# Minibinder variants against an Activator of Hsp90 ATPase homologue 1/2-like protein

The target was an Activator of Hsp90 ATPase homologue 1/2-like C-terminal domain-containing protein from a Gemmatimonadota bacterium.

Target sequence: MDEDVMDEKVISIEIGVPRHKVWDEITKTGRIQRAIYNSVLETNLVPGAKLRYYSPNHKRVFIVGEVVEVEAPARFAHTYRMTQWPDDEPTLVTWELEEISSGCRVTITHSGWTEAHKTKDRVTTGWTEILGLLKSELETGTIPFKWKVIYALMGAFMFALPKTTKKEEVDRLGW

Starting binder: DDFDDLDDFYDLIDAIADILDKNPDFDDGNGDGFEDFYDELLELGKKYTKKNGDDDFYDKGEEAAEKALIKVVEEDDDDD

A model of the two together, with the target as the first chain:
């Protein structure tokens, strides 16, 4: 029976910078990552550590998870649950960075999707956007104006997000 | 469906991205077409407010949105 087969999505991009610059950007903590929807990563970056992506003012937590693997500068894996969909079971995100002659090949594998997850398409489409923004940020030092506008409006309407995204609620759940 | 939470918010963000795609004069970042973009944004906010039953939803964020948009246009213009 294949009803229990977990699904996965694999997305890759080539970025014209050295692998260590990609690594430094995707693992930086305490600072805004414009490529990941203007969020702030907080984690101790060791296997077993909690992981969170916060809003810039730290009042909201968008993603919670646990670090599974860290092999600097090549591989970073963590579990993933969006706090706006608290009933979804955790999934797994794996970043793989491969040095190539033109720069770095960045691969996201997002696995562990089941028929119960209603958010797979939205989340996995988001990785294509994230990788494009990462390329823009690292190759040019900026992101497209469209995304600066989107981030500004997301900030203005953040009050409309569910209560499950509030830091106090995420803390209460032990996530 | 019955939800008035997260899906509706991200649907709004997707719609904003679509409006940006339809307003290339503004999407160039030089401030042209701001009024046309903003007019479409306000109409979207009214539609979203009626659909979700929050009569003052967009009004709660309108001032912050306008301030944020002006700041983005001003900062992007300085970047050359």
């Amino acid at each position: 029976m294949d009803e229990d087969v977990m699904d996965e999505k694999v997305i890759s991009i080539e970025i014209g910078v050295p692998r260590h610059k990609v690594w430094d950007e995707i693992t930086k903590t305490g600072r805004i990552q414009r490529a990941i929807y203007n969020s702030v990563l907080e984690t101790n970056l060791v296997p077993g550590a909690k992981l969170r992506y916060y809003s810039p003012n730290h009042k909201r937590v968008f993603i919670v998870g646990e670090v599974v693997e860290v092999e600097a500068p090549a591989r970073f894996a963590h579990t993933y649950r969006m706090t706006q969909w608290p009933d979804d079971e955790p999934t797994l995100v794996t970043w793989e960075l491969e040095e190539i002659s033109s720069g770095c090949r960045v691969t996201i594998t997002h696995s562990g999707w089941t028929e119960a997850h209603k958010t797979k398409d939205r989340v996995t489409t988001g990785w294509t956007e994230i990788l494009g923004l990462l390329k823009s940020e690292l190759e040019t030092g900026t992101i497209p104006f469209k995304w600066k506008v989107i981030y500004a409006l997301m900030g203005a309407f953040m009050f409309a997000l569910p209560k499950t995204t509030k830091k106090e609620e995420v803390d209460r759940l032990g996530w | 469906d019955d939800f008035d939470d997260l899906d509706d918010f991200y649907d709004l963000i997707d719609a904003i991205a679509d409006i940006l795609d339809k307003n290339p004069d503004f999407d160039d970042g030089n401030g042209d077409g701001f009024e046309d973009f903003y007019d479409e944004l306000l109409e979207l906010g009214k539609k979203y407010t009626k659909k979700n039953g929050d009569d003052d939803f967009y009004d709660k964020g309108e001032e912050a949105a306008e301030k944020a948009l002006i700041k983005v246009v001003e900062e992007d213009d300085d970047d050359d």

All structures and effects on binding were computed predictions, not measurements.

## L12F and F57M

In predicted binding, L12F with F57M was a large improvement over the starting design. Leu12, in helix 1, had made no steady contact, whereas Phe12 lay against the target's Leu153 and Phe157. In helix 3, Met57 kept the target's Phe159 but gave up Phe157. The larger ring at 12 plausibly covered more hydrophobic surface, though neither mutation was tested alone. This variant became the incumbent.

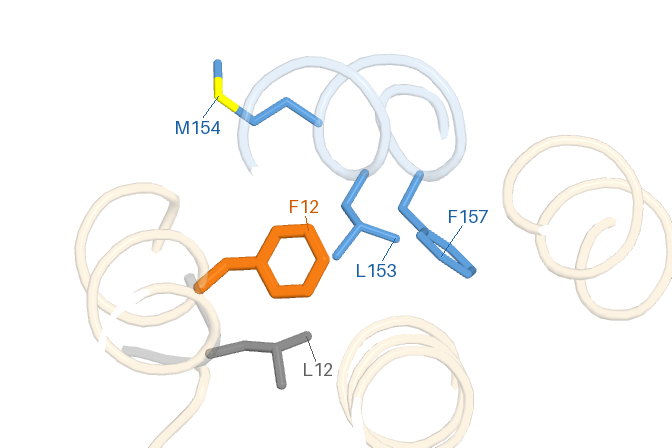
L12F beside the target's Leu153, Met154 and Phe157, with the old side chain gray, the new one orange and target residues blue. Only one of the repeated predictions is pictured each time, with dashes for its possible hydrogen bonds; only those that persist from model to model count as bonds in the text.

## D8T and D27N

D8T and D27N made the modelled binder stickier toward the target, and both were carried forward. These loop mutations removed salt bridges to the target's Arg122 and Lys146, respectively. Thr8 stayed against the target's Trp85, while Asn27 only grazed the surface. Shedding charge may have suited so acidic a binder, but the contacts did not explain the gain.

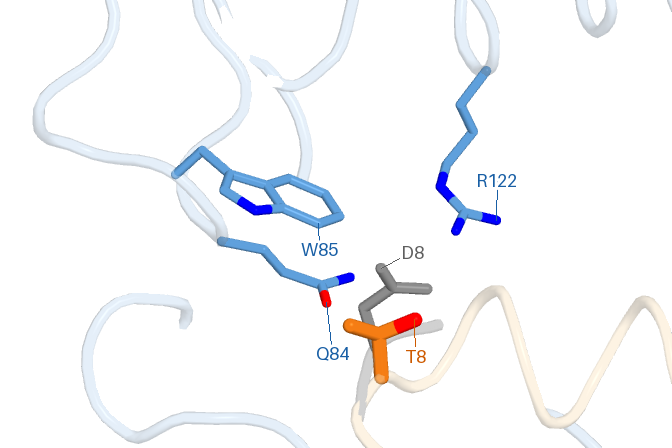
D8T with the target's Gln84, Trp85 and Arg122.

## F12L and E62L

The F12L and E62L variant was predicted to bind far worse than the incumbent. Leu12 still reached the target's Phe157, and Leu62 in helix 3 now packed there too, but the binder's Phe26 lost its backbone hydrogen bond to the target's Lys146. The result fitted a preference for a ring at 12, without isolating it.

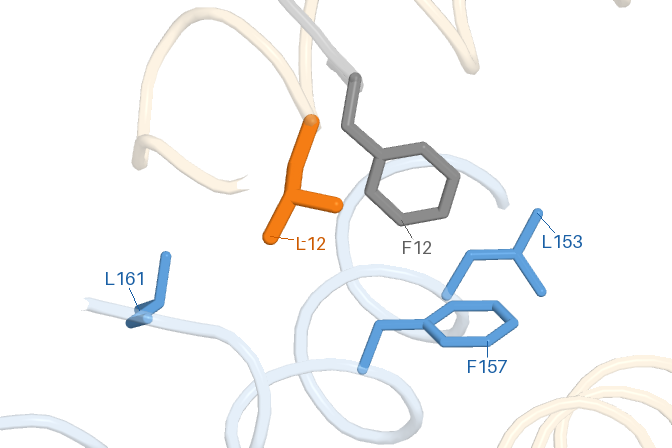
F12L with the target's Leu153, Phe157 and Leu161.

## F26V and G31E

In computed binding, F26V with G31E was a large step backward. The binder's loop residue Phe26 had packed against the target's Phe145 and Lys146 and bonded to the latter's backbone. Val26 merely brushed Phe145, Glu31 made no steady contact, and the binder's Asp28 lost its backbone bond to Phe145. A smaller side chain and an added charge probably unseated the loop.

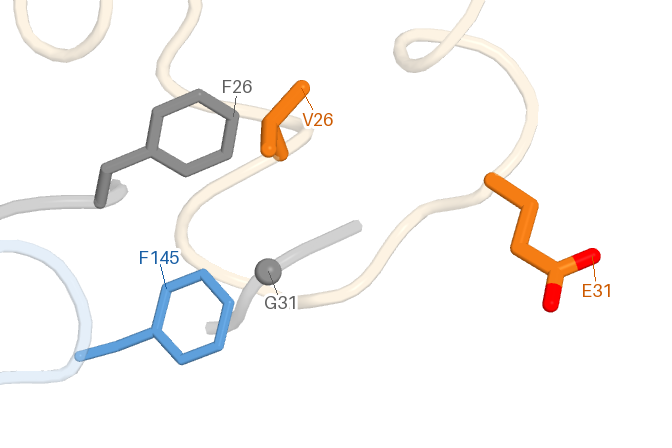
F26V and G31E near the target's Phe145, with the old binder laid onto the new pose.

## Y58W and A65R

Y58W and A65R left the binder far less sticky in the prediction. Both helix 3 positions touched the target's Phe157 before and after, while the binder's Thr8 and Ile16 lost packing elsewhere. Extra bulk, and a charge beside hydrophobic surface, may have disturbed the fit.

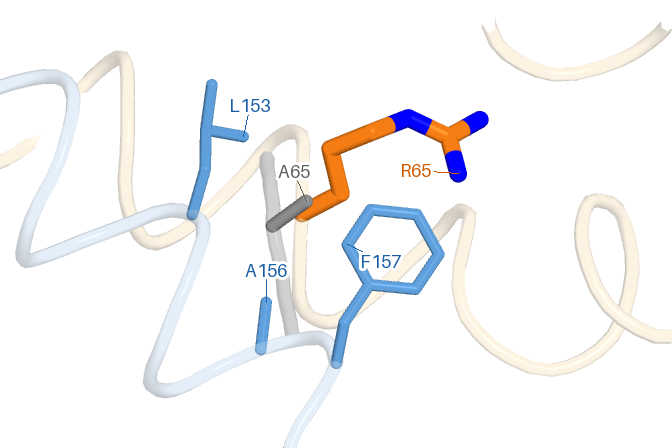
A65R with the target's Leu153, Ala156 and Phe157.

## D28S and L41V

For D28S with L41V, the modelled interface bound worse. Ser28 lost the loop's backbone bond to the target's Phe145, and the binder's Phe26 lost its bond to the target's Lys146. In helix 2, Val41 still met the target's Leu153, though its shorter side chain may have filled the space less well.

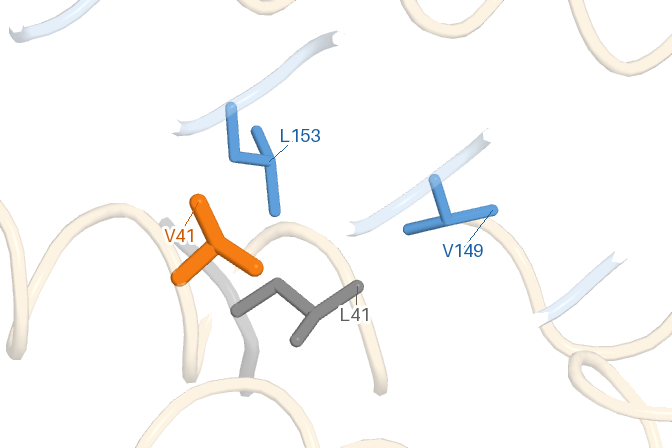
L41V with the target's Val149 and Leu153.

## Y48W and V72S

Y48W with V72S fell far behind the incumbent in predicted binding. Trp48, in helix 2, kept the target's Ala160 and added Phe157. In helix 3, Val72 had rested on the target's Phe145 and Lys148, but Ser72 made only glancing contacts. Losing that nonpolar support was the likelier cost.

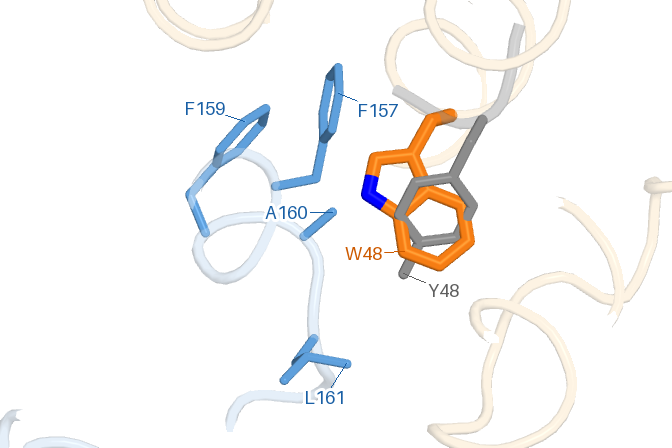
Y48W with the target's Phe157, Phe159, Ala160 and Leu161.

## D11E and G61V

D11E and G61V were predicted to make the binder less sticky. Glu11, in helix 1, dropped the salt bridge to the target's Arg122. In helix 3, Val61 pressed on the target's Phe157 and Phe159, which glycine had only skimmed. Added contact was not necessarily a better fit: glycine may have allowed a closer approach.

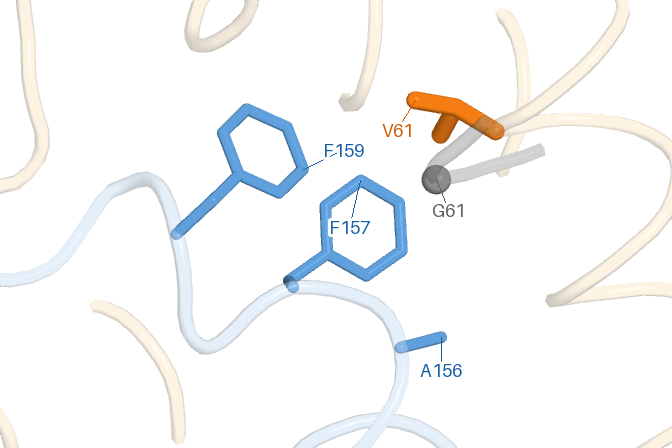
G61V with the target's Ala156, Phe157 and Phe159.

## F9Y and E62Q

The F9Y and E62Q variant bound worse in the model. Phe9, in helix 1, had lain among the target's Met154, Met158 and Leu161. Tyr9 kept Met154 but traded the others for the target's Tyr37, Phe62 and Gln84, perhaps to accommodate its hydroxyl. The binder's Gln62, like the glutamate before it, hardly met the target.

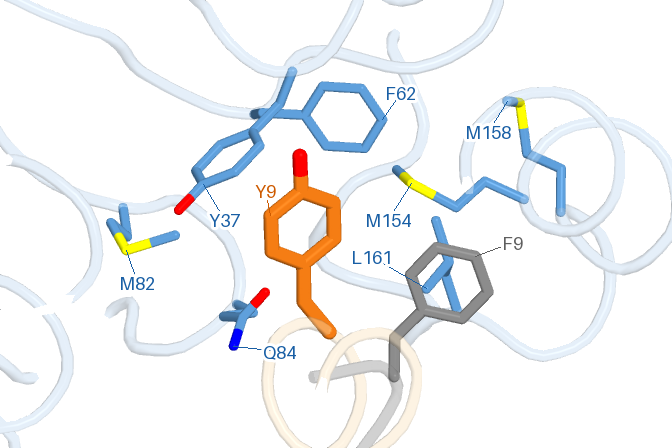
F9Y with the target's Tyr37, Phe62, Met82, Gln84, Met154, Met158 and Leu161.

## I16D and L20P

In expected binding, I16D with L20P was a large setback. In helix 1, Ile16 had covered the target's Ile150 and Leu153, and Leu20 its Lys146 and Val149. The pose shifted, leaving Asp16 without steady contact and Pro20 against the target's Phe145, with a backbone bond to Lys146. Aspartate is costly to bury and proline disrupts helices, so either could have been responsible.

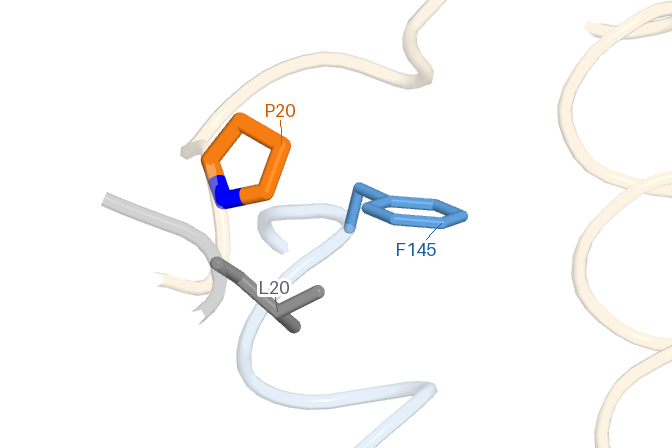
L20P near the target's Phe145, with the old binder laid onto the new pose.

## N30R and Y48R

N30R and Y48R rendered the modelled binder much less sticky. Its loop residue Asn30 had grazed the target's Phe145, and its Tyr48 had packed against the target's Ala160. Neither arginine found a steady partner, and the pose moved, suggesting that these nonpolar patches had little use for charge.

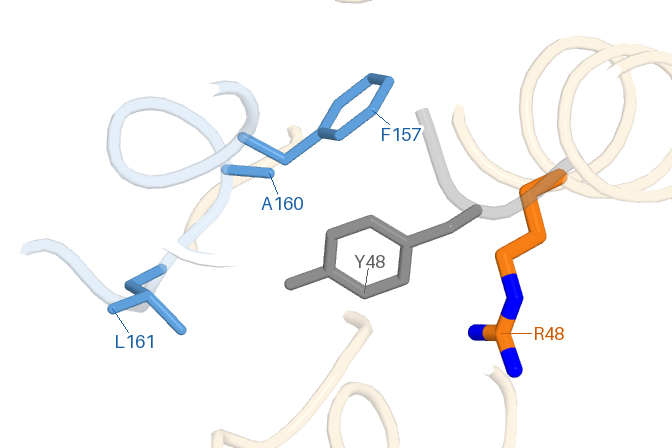
Y48R with the target's Phe157, Ala160 and Leu161.

## G53R and G61N

With G53R and G61N, the interface was predicted to bind worse. Arg53, in a binder loop, lost glycine's faint contact with the target's Ala160. Asn61 packed against the target's Phe157 and Phe159, as valine had. The shared decline hinted that position 61 had little room, although both variants carried a second mutation.

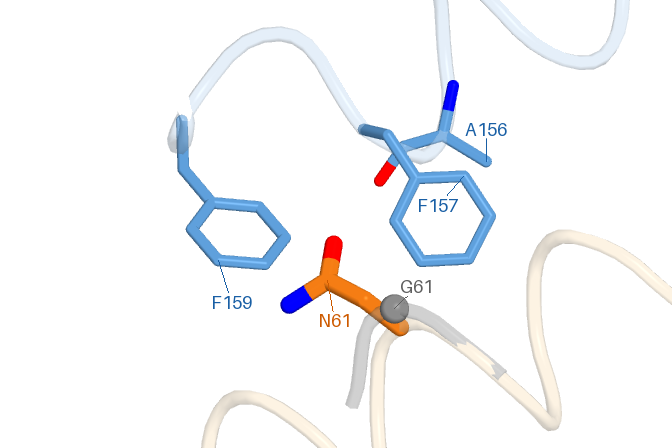
G61N with the target's Ala156, Phe157 and Phe159.

## D11E and D28N

In computed binding, D11E with D28N was far behind the incumbent. Glu11 again missed the target's Arg122, Asn28 lost the backbone bond to the target's Phe145, and the pose shifted. Why such conservative changes did so much was unclear.

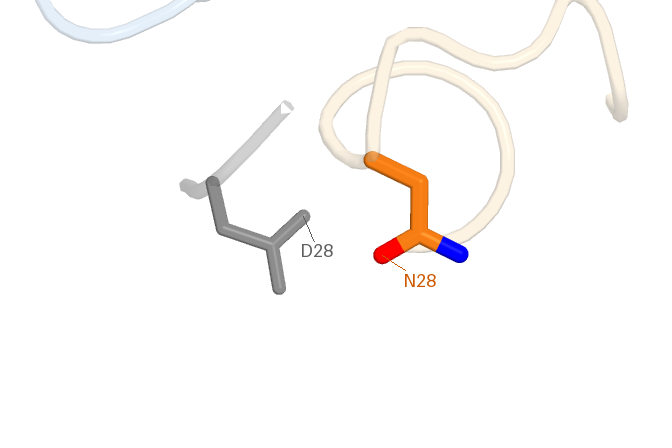
D28N, with the old binder laid onto the new pose and no target residue close enough to draw.

## F9L and D21N

F9L and D21N lowered the binder's predicted stickiness. Leu9 kept the target's Met154 and gained its Phe62 and a backbone hydrogen bond to Gln84, but let go of Met158 and Leu161. Asn21, also in helix 1, gave up the salt bridge to the target's Lys146. Either loss could have mattered.

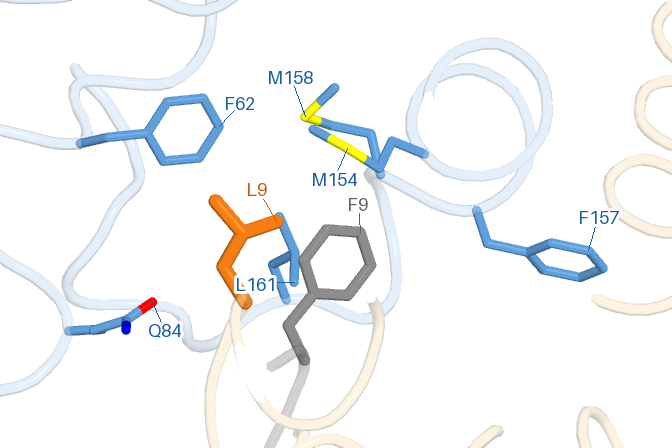
F9L with the target's Phe62, Gln84, Met154, Phe157, Met158 and Leu161.

## F9M and G31A

The F9M and G31A variant was predicted to bind better and became the incumbent. Met9 reached the target's Phe62 while retaining Met154 and Leu161, a combination neither tyrosine nor leucine had managed, perhaps because methionine is more flexible. Ala31 turned glycine's light touch on the target's Phe145 into packing. Either might have supplied the gain, which came despite the binder's Asp11 losing its salt bridge.

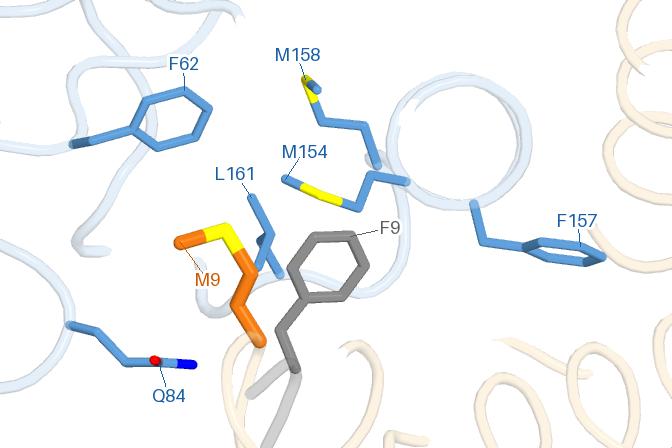
F9M with the target's Phe62, Gln84, Met154, Phe157, Met158 and Leu161.

## E43D and M57K

In predicted binding, E43D with M57K was a large step back. Position 43, in helix 2, made no steady contact in either form. Lys57 still touched the target's Phe159, but brought a charge to it. The binder's distant loop also lost its backbone bonds to the target's Phe145 and Lys146, which the local contacts did not explain.

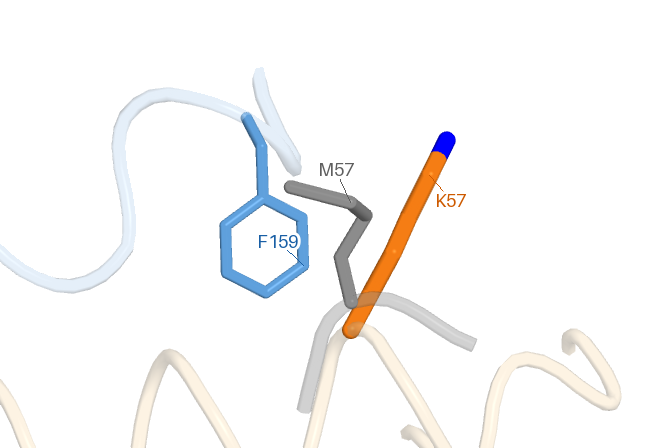
M57K with the target's Phe159.

## D28S and D54F

D28S and D54F left the modelled binder about as sticky as before, and the incumbent stayed. Ser28 again lost the backbone bond to the target's Phe145. In another loop, Phe54 kept aspartate's contact with the target's Phe159 and added Ala160. The effects may have cancelled, or both may have been small.

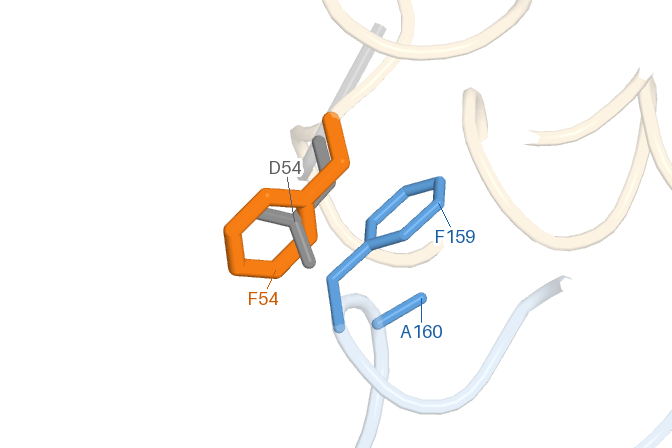
D54F with the target's Phe159 and Ala160.

## The final design

The best design carried D8T, F9M, L12F, D27N, G31A and F57M. It was predicted to bind far better than the start, with a confidently modelled interface.

Final binder: DDFDDLDTMYDFIDAIADILDKNPDFNDGNADGFEDFYDELLELGKKYTKKNGDDDMYDKGEEAAEKALIKVVEEDDDDD

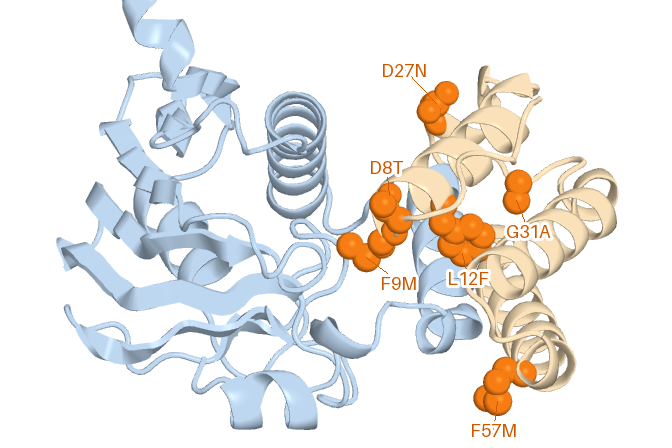
The final complex, with the target pale blue, the binder pale orange and side chains that differ from the start as orange spheres.

## What the target wants

Mutations came in pairs, so preferences at single positions remained inferences. The predictions favored hydrophobic coverage of the target's helical stretch from Phe145 to Ala160. On binder helix 1, that meant flexible Met9 against Met154, aromatic Phe12 against Leu153 and Phe157, and aliphatic Ile16 and Leu20 along Ile150 and Val149. Leu41 and Tyr48 contributed from helix 2, and Met57 and Val72 from helix 3, where small residues were favored at 61 and 65.

The binder's Phe26 and Ala31 enclosed the target's Phe145, and the backbone bond from Phe26 to the target's Lys146 was missing in many weaker variants. The binder's Tyr10 packed around the target's Tyr37, Met82 and Trp85. Binder Asp14, Asp21 and Asp76 paired with target Arg122, Lys146 and Lys148, respectively, whereas the salt bridges from binder positions 8, 11 and 27 appeared dispensable.

The predictions argued against new charges on the hydrophobic face, proline within helix 1, smaller side chains at 12, 26, 41 or 72, and added bulk at 61 or 65.